The target was a DNA-directed RNA polymerase from Pleistophoridae, possibly a single domain of it.

Target sequence: MFRTILIEDNISILPTSKDHLTSLYMATNKKYTNRIIPNEGIGIRVKEIKKINGKELVEGCYIIYLEFILITYKLFKDEIVEATIIKQDENGIYLMHSIVNTIHVKILFPGTVKKYFVMKDSPEKHMCWCWTYKNDNFYFKNGQFVRCKIVHVSYTPFLVEARMDDNGLGPKEWW

Starting nanobody, numbered sequentially along the chain: QVQLQESGGGLVQPGGSLRLSCAASGTTLRNNNLGWYRQAPGKERELVASILSDGFTLYAESVEGRFTISRDNVKNTLYLQMNSLKPEDTAMYYCRDYNTESWGQGTQVTVSS

The predicted pose of the binder on its target:
């Protein structure tokens, strides 16, 4: 979910900048946008400069001391999110999420098994996961839109794990 | 108790001018870092201009060359001179004292053709 956090930092800008405030926003966003913020998620953008505490000139740059509100995107345990299947292997299903990038799913519906097949133009076996339910086969396919429930998020290194093992989870087309 | 009181807003035609004032009590503005912010309906509040204790100024690109931030230490007052006003300058304007972390109540500026 989207959140806001207060950050105190120093940001370097050039003294010859035509518009110092625009340069300050740009430099601050460059430092924080799409960056992993430990225990806070992914930096999205600067919402508001709350305070400018000071300025000094160092090595031909202005160093601006500021406090600002950063919008972050943070995933919480048990949160349901949408993503796209990009890869499957023996360790599970890998999803691409628009903000956090890779989500790894190890926990699938009971009765989900590996299926192997050979593609026309590939010397290697390919595999997909298949949920077998009441004698029907439901295949996980690369490119499917899915819903998953967050299990764990780590920040050292950044890893997101989820599950697709309950009603309404997995490929959206199944429900 | 620090209080900031804005004044000088109003209705003005495009191309017109207004001077906003922010009178401070309970603090002196002389050595403080200060700013003007604005918020239009349905938009996020944005920093318009800042003046630091050493006189260094920062302006948003949208107002550069049209607006001037200044301070009168005798009157303990922060100003925003707004020239060549445009409809997009329509907003509630707030003064900010960064050192005391104080906000004013706001003054409305409306630029209407």
């Amino acid at each position: 979910m989207f959140r806001t956090i207060l950050i105190e930092d120093n940001i370097s800008i050039l003294p010859t900048s035509k518009d110092h405030l625009t340069s300050l926003y740009m430099a601050t966003n460059k430092k924080y946008t799409n960056r992993i913020i430990p225990n806070e998620g992914i930096g999205i953008r600067v919402k508001e400069i709350k305070k400018i505490n000071g300025k000094e000139l160092v090595e031909g740059c202005y160093i601006i001391y500021l406090e600002f509100i950063l919008i972050t995107y943070k995933l919480f345990k048990d949160e349901i999110v949408e993503a796209t299947i990009i890869k499957q292997d023996e360790n599970g299903i890998y999803l691409m999420h628009s903000i956090v990038n890779t989500i790894h799913v190890k926990i699938l519906f009971p009765g989900t098994v590996k299926k192997y097949f050979v593609m026309k133009d590939s010397p290697e076996k390919h595999m997909c996961w298949c949920w077998t339910y009441k004698n029907d086969n439901f295949y996980f396919k690369n490119g499917q839109f899915v819903r998953c429930k967050i299990v764990h998020v780590s920040y050292t290194p950044f890893l997101v794990e989820a599950r697709m093992d309950d009603n309404g989870l997995g490929p959206k087309e199944w429900w | 108790q620090v209080q900031l009181q804005e004044s000088g807003g109003g209705l003005v035609q495009p191309g017109g001018s207004l001077r906003l004032s922010c009178a401070a009590s309970g603090t002196t503005l002389r050595n403080n870092n200060l700013g003007w912010y604005r918020q239009a309906p349905g938009k996020e509040r944005e920093l318009v201009a800042s003046i630091l204790s050493d006189g260094f100024t920062l302006y948003a690109e949208s107002v550069e060359g049209r607006f001037t931030i200044s301070r009168d230490n005798v009157k303990n007052t922060l100003y925003l001179q707004m020239n060549s006003l445009k409809p997009e300058d329509t907003a509630m304007y707030y003064c900010r004292d960064y050192n005391t972390e104080s906000w004013g109540q706001g003054t409305q500026v409306t630029v209407s053709s």

All structures and binding effects here were predicted by computer, and none was measured.

Trial 1 made the nanobody mutation F56E, and predicted affinity fell sharply. In CDR2, F56 had rested against the target's H20, K55 and Y62, whereas the glutamate variant had no reliable binding pose. Even with a lysine nearby, a negative charge apparently could not replace the ring's broad packing surface.

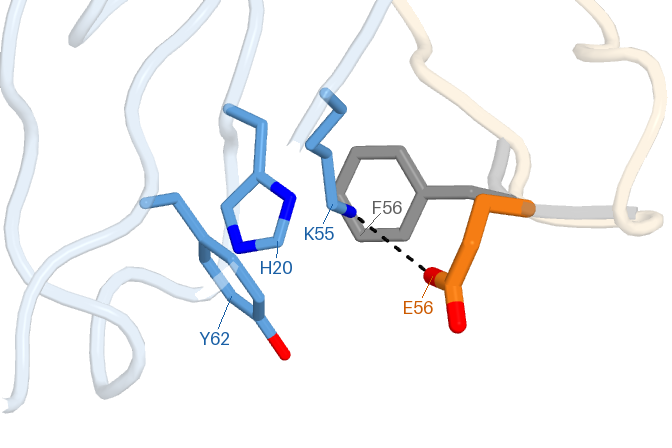
F56E beside target H20, K55 and Y62, with the old side chain gray, the new one orange and target residues blue. Each close-up shows one of several predicted models, with close polar atoms joined by dashes; the text follows the consensus of the predictions, so the two can differ.

Trial 2 combined D54Q with F56E and ranked far lower than the starting design. Besides losing the ring, it removed the CDR2 salt bridge from D54 to target K55, and no dependable complex emerged. Since F56E had done as much alone, this said little about D54Q.

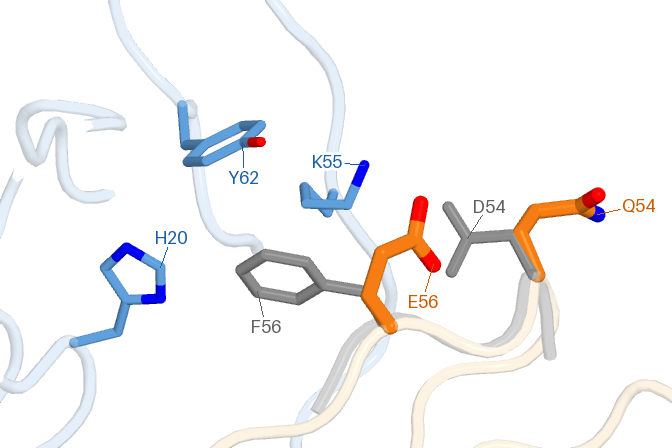
D54Q and F56E laid onto the earlier pose, near target H20, K55 and Y62.

In trial 3, L52Y with F56S was computed to be strongly unfavorable. The binder's L52, also in CDR2, had packed against target I52, and the variant could not be placed with confidence. Tyrosine may have crowded that contact, or serine left too little surface at position 56.

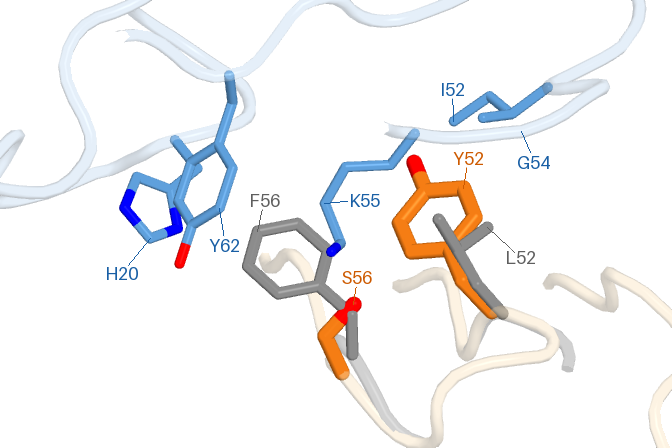
L52Y and F56S laid onto the earlier pose, near target H20, I52, K55 and Y62.

Trial 4 introduced Y98R in CDR3, which ranked much lower. Y98 had lain against the target strand at K50, K51 and I52, but arginine gave no credible pose. A positive charge beside those lysines was probably a poor exchange for an aromatic ring.

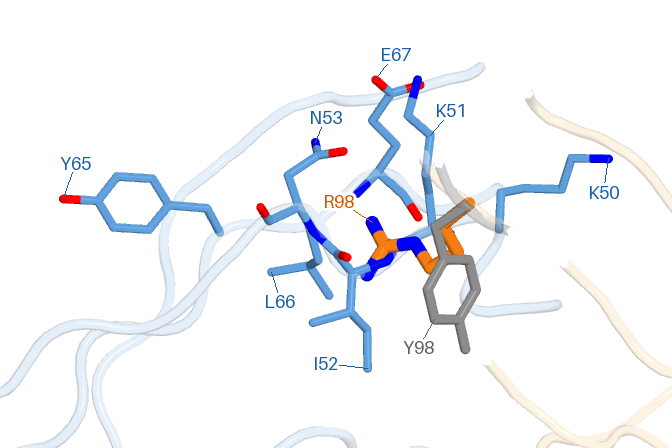
Y98R laid onto the earlier pose, near target K50, K51 and I52.

With E101W in trial 5, predicted affinity fell steeply. This CDR3 glutamate had formed a salt bridge with target K51 while sitting near the like-charged E67. Tryptophan left the binding mode unresolved, suggesting that the bridge outweighed any repulsion, or that the large ring did not fit.

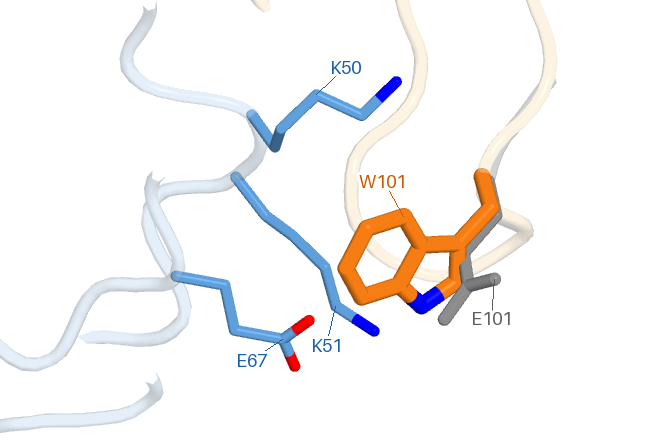
E101W laid onto the earlier pose, near target K50, K51 and E67.

Trial 6, N33T in CDR1, was computed to be highly unfavorable. N33 had hydrogen-bonded to the backbone of target I52 and N53, and no trustworthy pose remained after the change. Threonine is also polar, but its shorter, branched side chain may have been unable to reach that backbone.

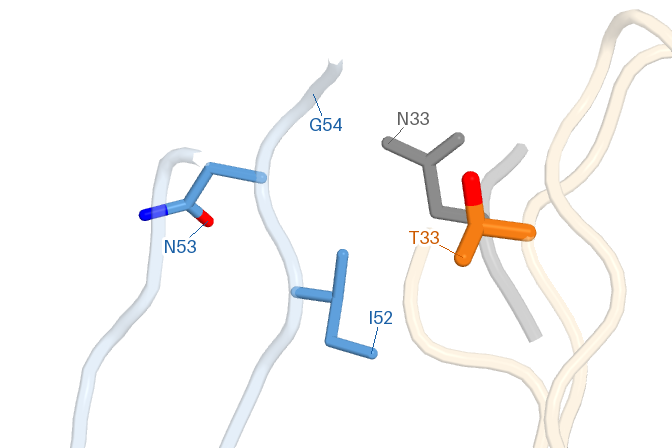
N33T beside target I52, N53 and G54.

Trial 7 made Y59I in CDR2 and ranked higher, becoming the best design so far. Tyrosine and isoleucine alike only grazed target D19 and L21, so the local contacts did not explain the gain. Elsewhere, the binder's L52 gained packing against target K55, and its E101 was no longer close to target E67.

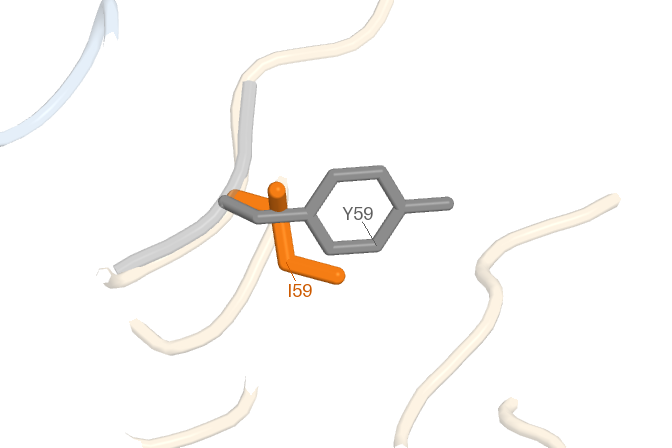
Y59I, with no target residue close enough to be drawn.

Trial 8 added F56W and R96K, and predicted affinity rose. W56 kept the contacts with target H20, K55 and Y62 and also reached I64, plausibly because of its larger ring. In CDR3, R96 had by then scarcely touched target K50, whereas K96 hydrogen-bonded to its backbone, as now did the framework residue Y37. Neither mutation could be credited alone, and both joined Y59I in the best design so far.

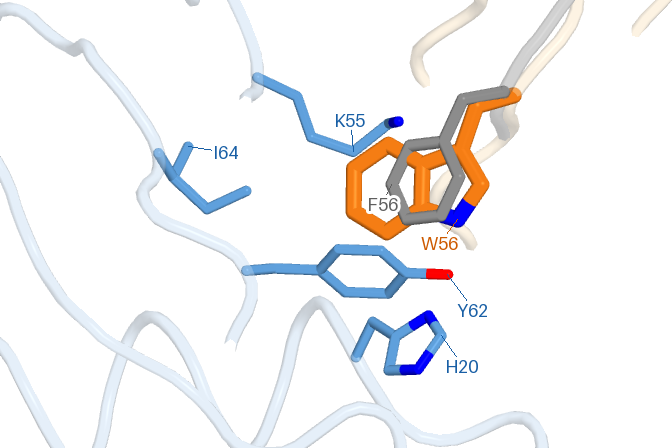
F56W beside target H20, K55, Y62 and I64.

L52G with D54T, in trial 9, ranked far below that design. Glycine removed the side chain that had packed on target I52 and K55, while threonine removed the charge that had paired with K55. Either loss might explain why no convincing complex formed.

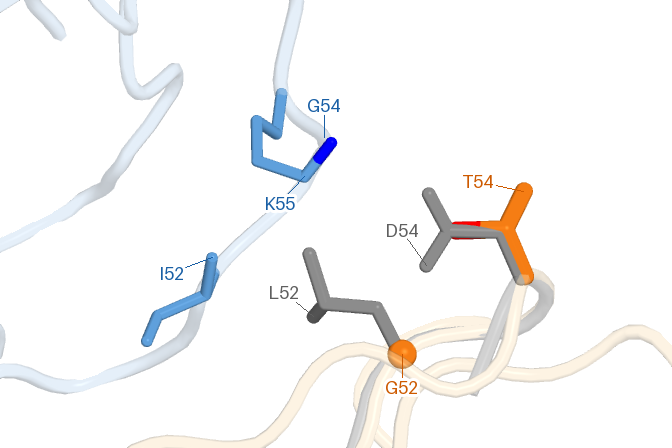
L52G and D54T laid onto the earlier pose, near target I52, G54 and K55.

Trial 10 paired N33D with D54N, and predicted affinity fell a long way. The shapes hardly changed, yet the pose became uncertain. Aspartate lacks the amide hydrogens that N33 may have donated to the backbone of target N53, and neutral N54 could not preserve the salt bridge to target K55.

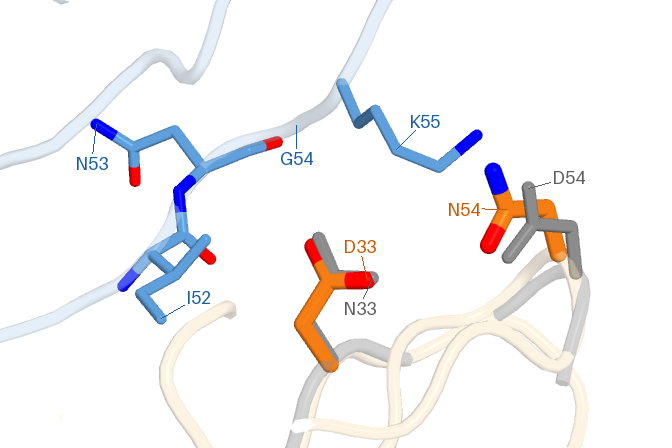
N33D and D54N laid onto the earlier pose, near target I52, N53 and K55.

Trial 11 tested Y98R on the updated design, where it was computed to be very unfavorable. The tyrosine's packing against target K51 and I52 again gave way to an unreliable pose. The gains elsewhere evidently did not make room for arginine here.

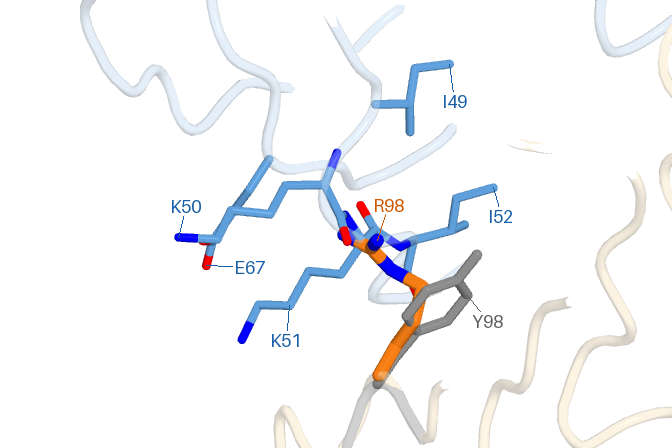
Y98R laid onto the earlier pose, near target K50, K51 and I52.

In trial 12, D54P with L58I ranked much lower. D54 had paired with target K55, and L58 in CDR2 had packed on target H20 and L21; the variant had no well-defined placement. Proline, which removes the charge and constrains the backbone, seemed the more disruptive change, though this trial could not separate the two.

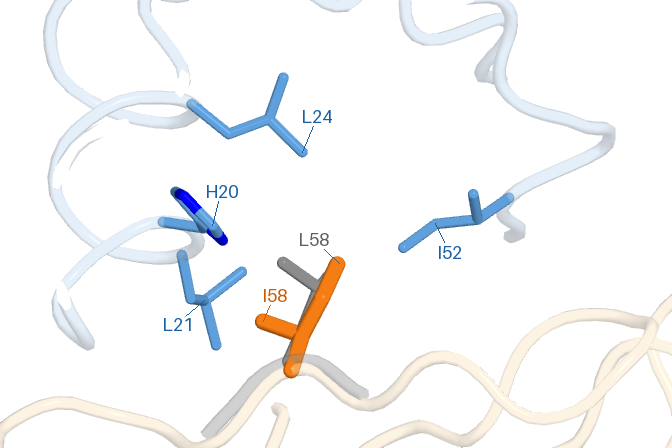
L58I laid onto the earlier pose, near target H20, L21, L24 and I52.

Trial 13 brought together N33L and Y98M, and predicted affinity fell heavily. Leucine could not supply the side-chain hydrogen bond to the backbone of target N53, and flexible methionine replaced the flat ring against target K51 and I52. Either could have accounted for the lack of a dependable pose.

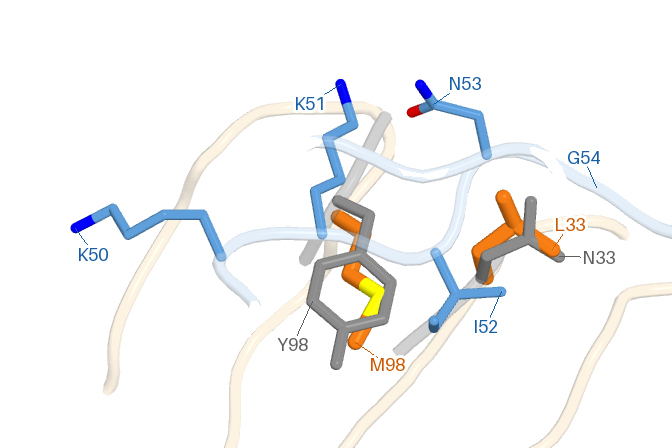
N33L and Y98M beside target K50, K51, I52 and N53.

W56H, in trial 14, was computed to be strongly unfavorable. The complex still had a pose, with histidine touching target K55 and Y62, but tryptophan's contacts with H20 and I64 were gone. Together with the earlier substitutions, this suggested that the site called for a large, hydrophobic ring.

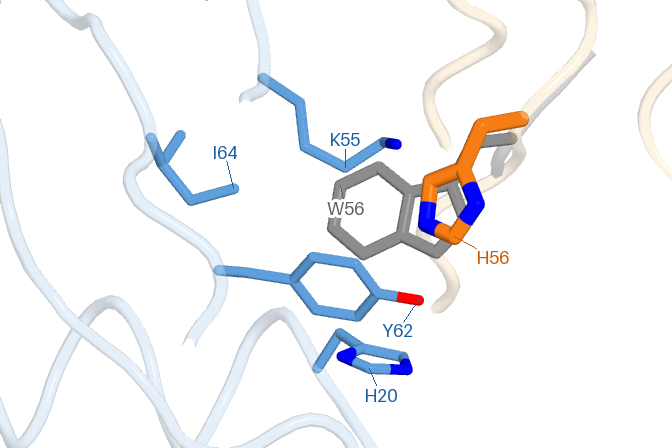
W56H beside target H20, K55, Y62 and I64.

Trial 15 combined I59S with Y98R and ranked far lower. I59 had only brushed target L21, while Y98 had packed on target K51 and I52. No reliable pose was found, as with Y98R alone, so the effect of serine remained unknown.

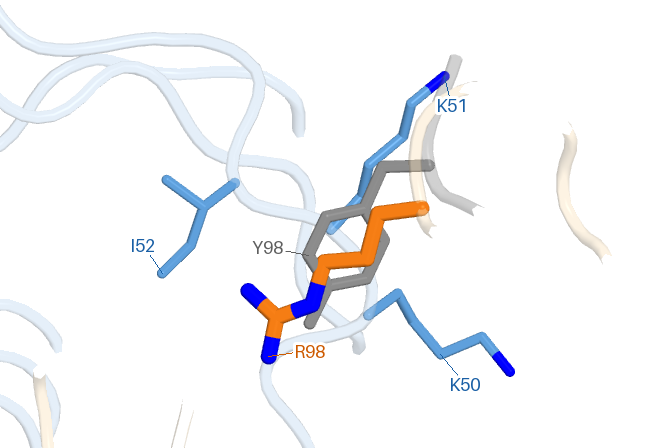
Y98R beside target K50, K51 and I52.

Trial 16 made L58I and Y98F, and predicted affinity rose, giving a new best design so far. I58 retained packing on target H20 and L21 and added D19. F98 kept the contacts with target K51 and I52, suggesting that the ring mattered more than the hydroxyl. W56 and the backbone of I59 both gained hydrogen bonds to target D19, while the binder's L52 traded target K55 for G54. A closer fit of CDR2 against the D19 loop may have helped, though neither mutation was tested alone. The result also pointed to proline as the likelier problem in trial 12.

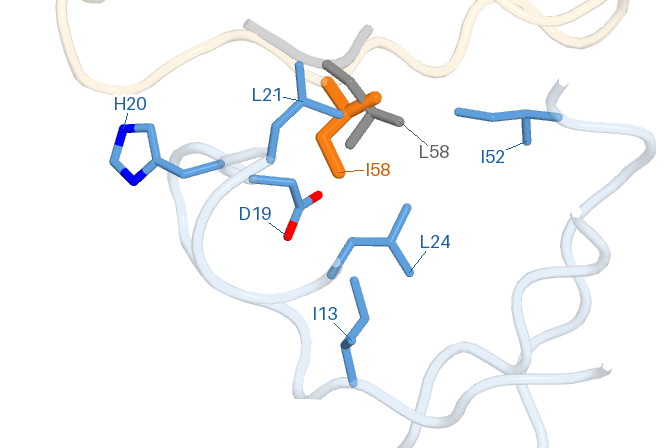
L58I beside target D19, H20, L21 and I52.

In trial 17, L52W was computed to be highly unfavorable. Leucine had fitted against target I52 and G54, and tryptophan yielded no credible complex. Along with the tyrosine and glycine variants, each of which carried a second mutation, this suggested a space suited to a medium-sized side chain.

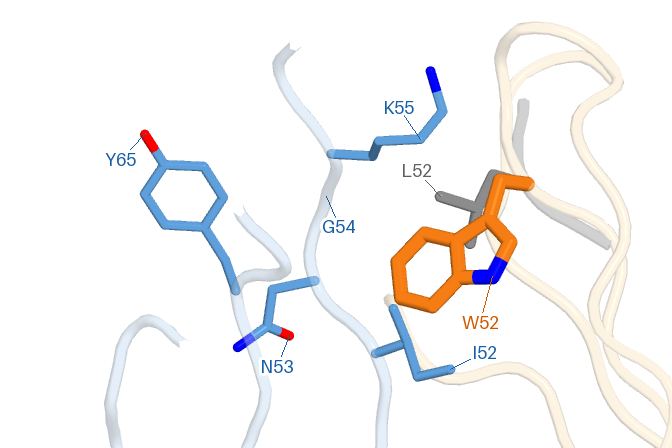
L52W laid onto the earlier pose, near target I52, G54 and K55.

The best design overall came from trial 16 and carried F56W, L58I, Y59I, R96K and Y98F. It ranked far higher than the start and had a confidently predicted interface.

Final sequence: QVQLQESGGGLVQPGGSLRLSCAASGTTLRNNNLGWYRQAPGKERELVASILSDGWTIIAESVEGRFTISRDNVKNTLYLQMNSLKPEDTAMYYCKDFNTESWGQGTQVTVSS

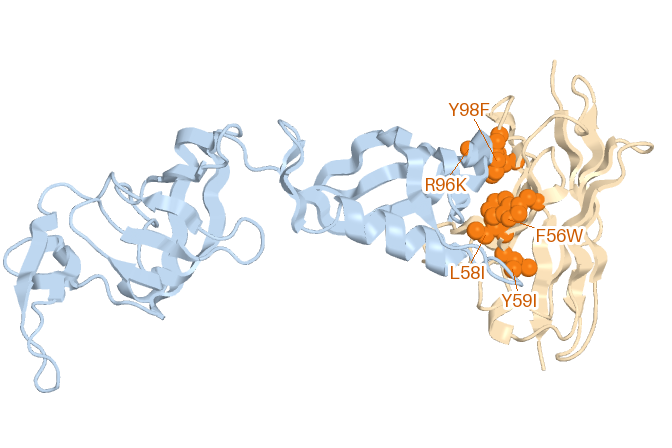
The final complex, with the target pale blue, the binder pale orange and side chains that differ from the start as orange spheres.

The predictions favored a binder that followed the target strand from I49 to K55 and also met the region from D19 to L21. Along the strand, they favored hydrogen bonds to the target backbone from binder N33, Y37 and K96, a leucine at binder position 52, and an aromatic ring at 98. They favored a large hydrophobic ring at 56, against target K55, Y62 and I64, and isoleucines at 58 and 59, the first packing and the second bonding through its backbone.

Acidic side chains at binder positions 54 and 101 paired with target K55 and K51, although position 54 was never changed alone. Framework contacts, including binder L47 against target L21 and I49 and binder E44 with target R45, went untested. The predictions argued against a small or charged residue at 56, arginine at 98, bulky rings at 52 or 101, and replacing the asparagine at 33.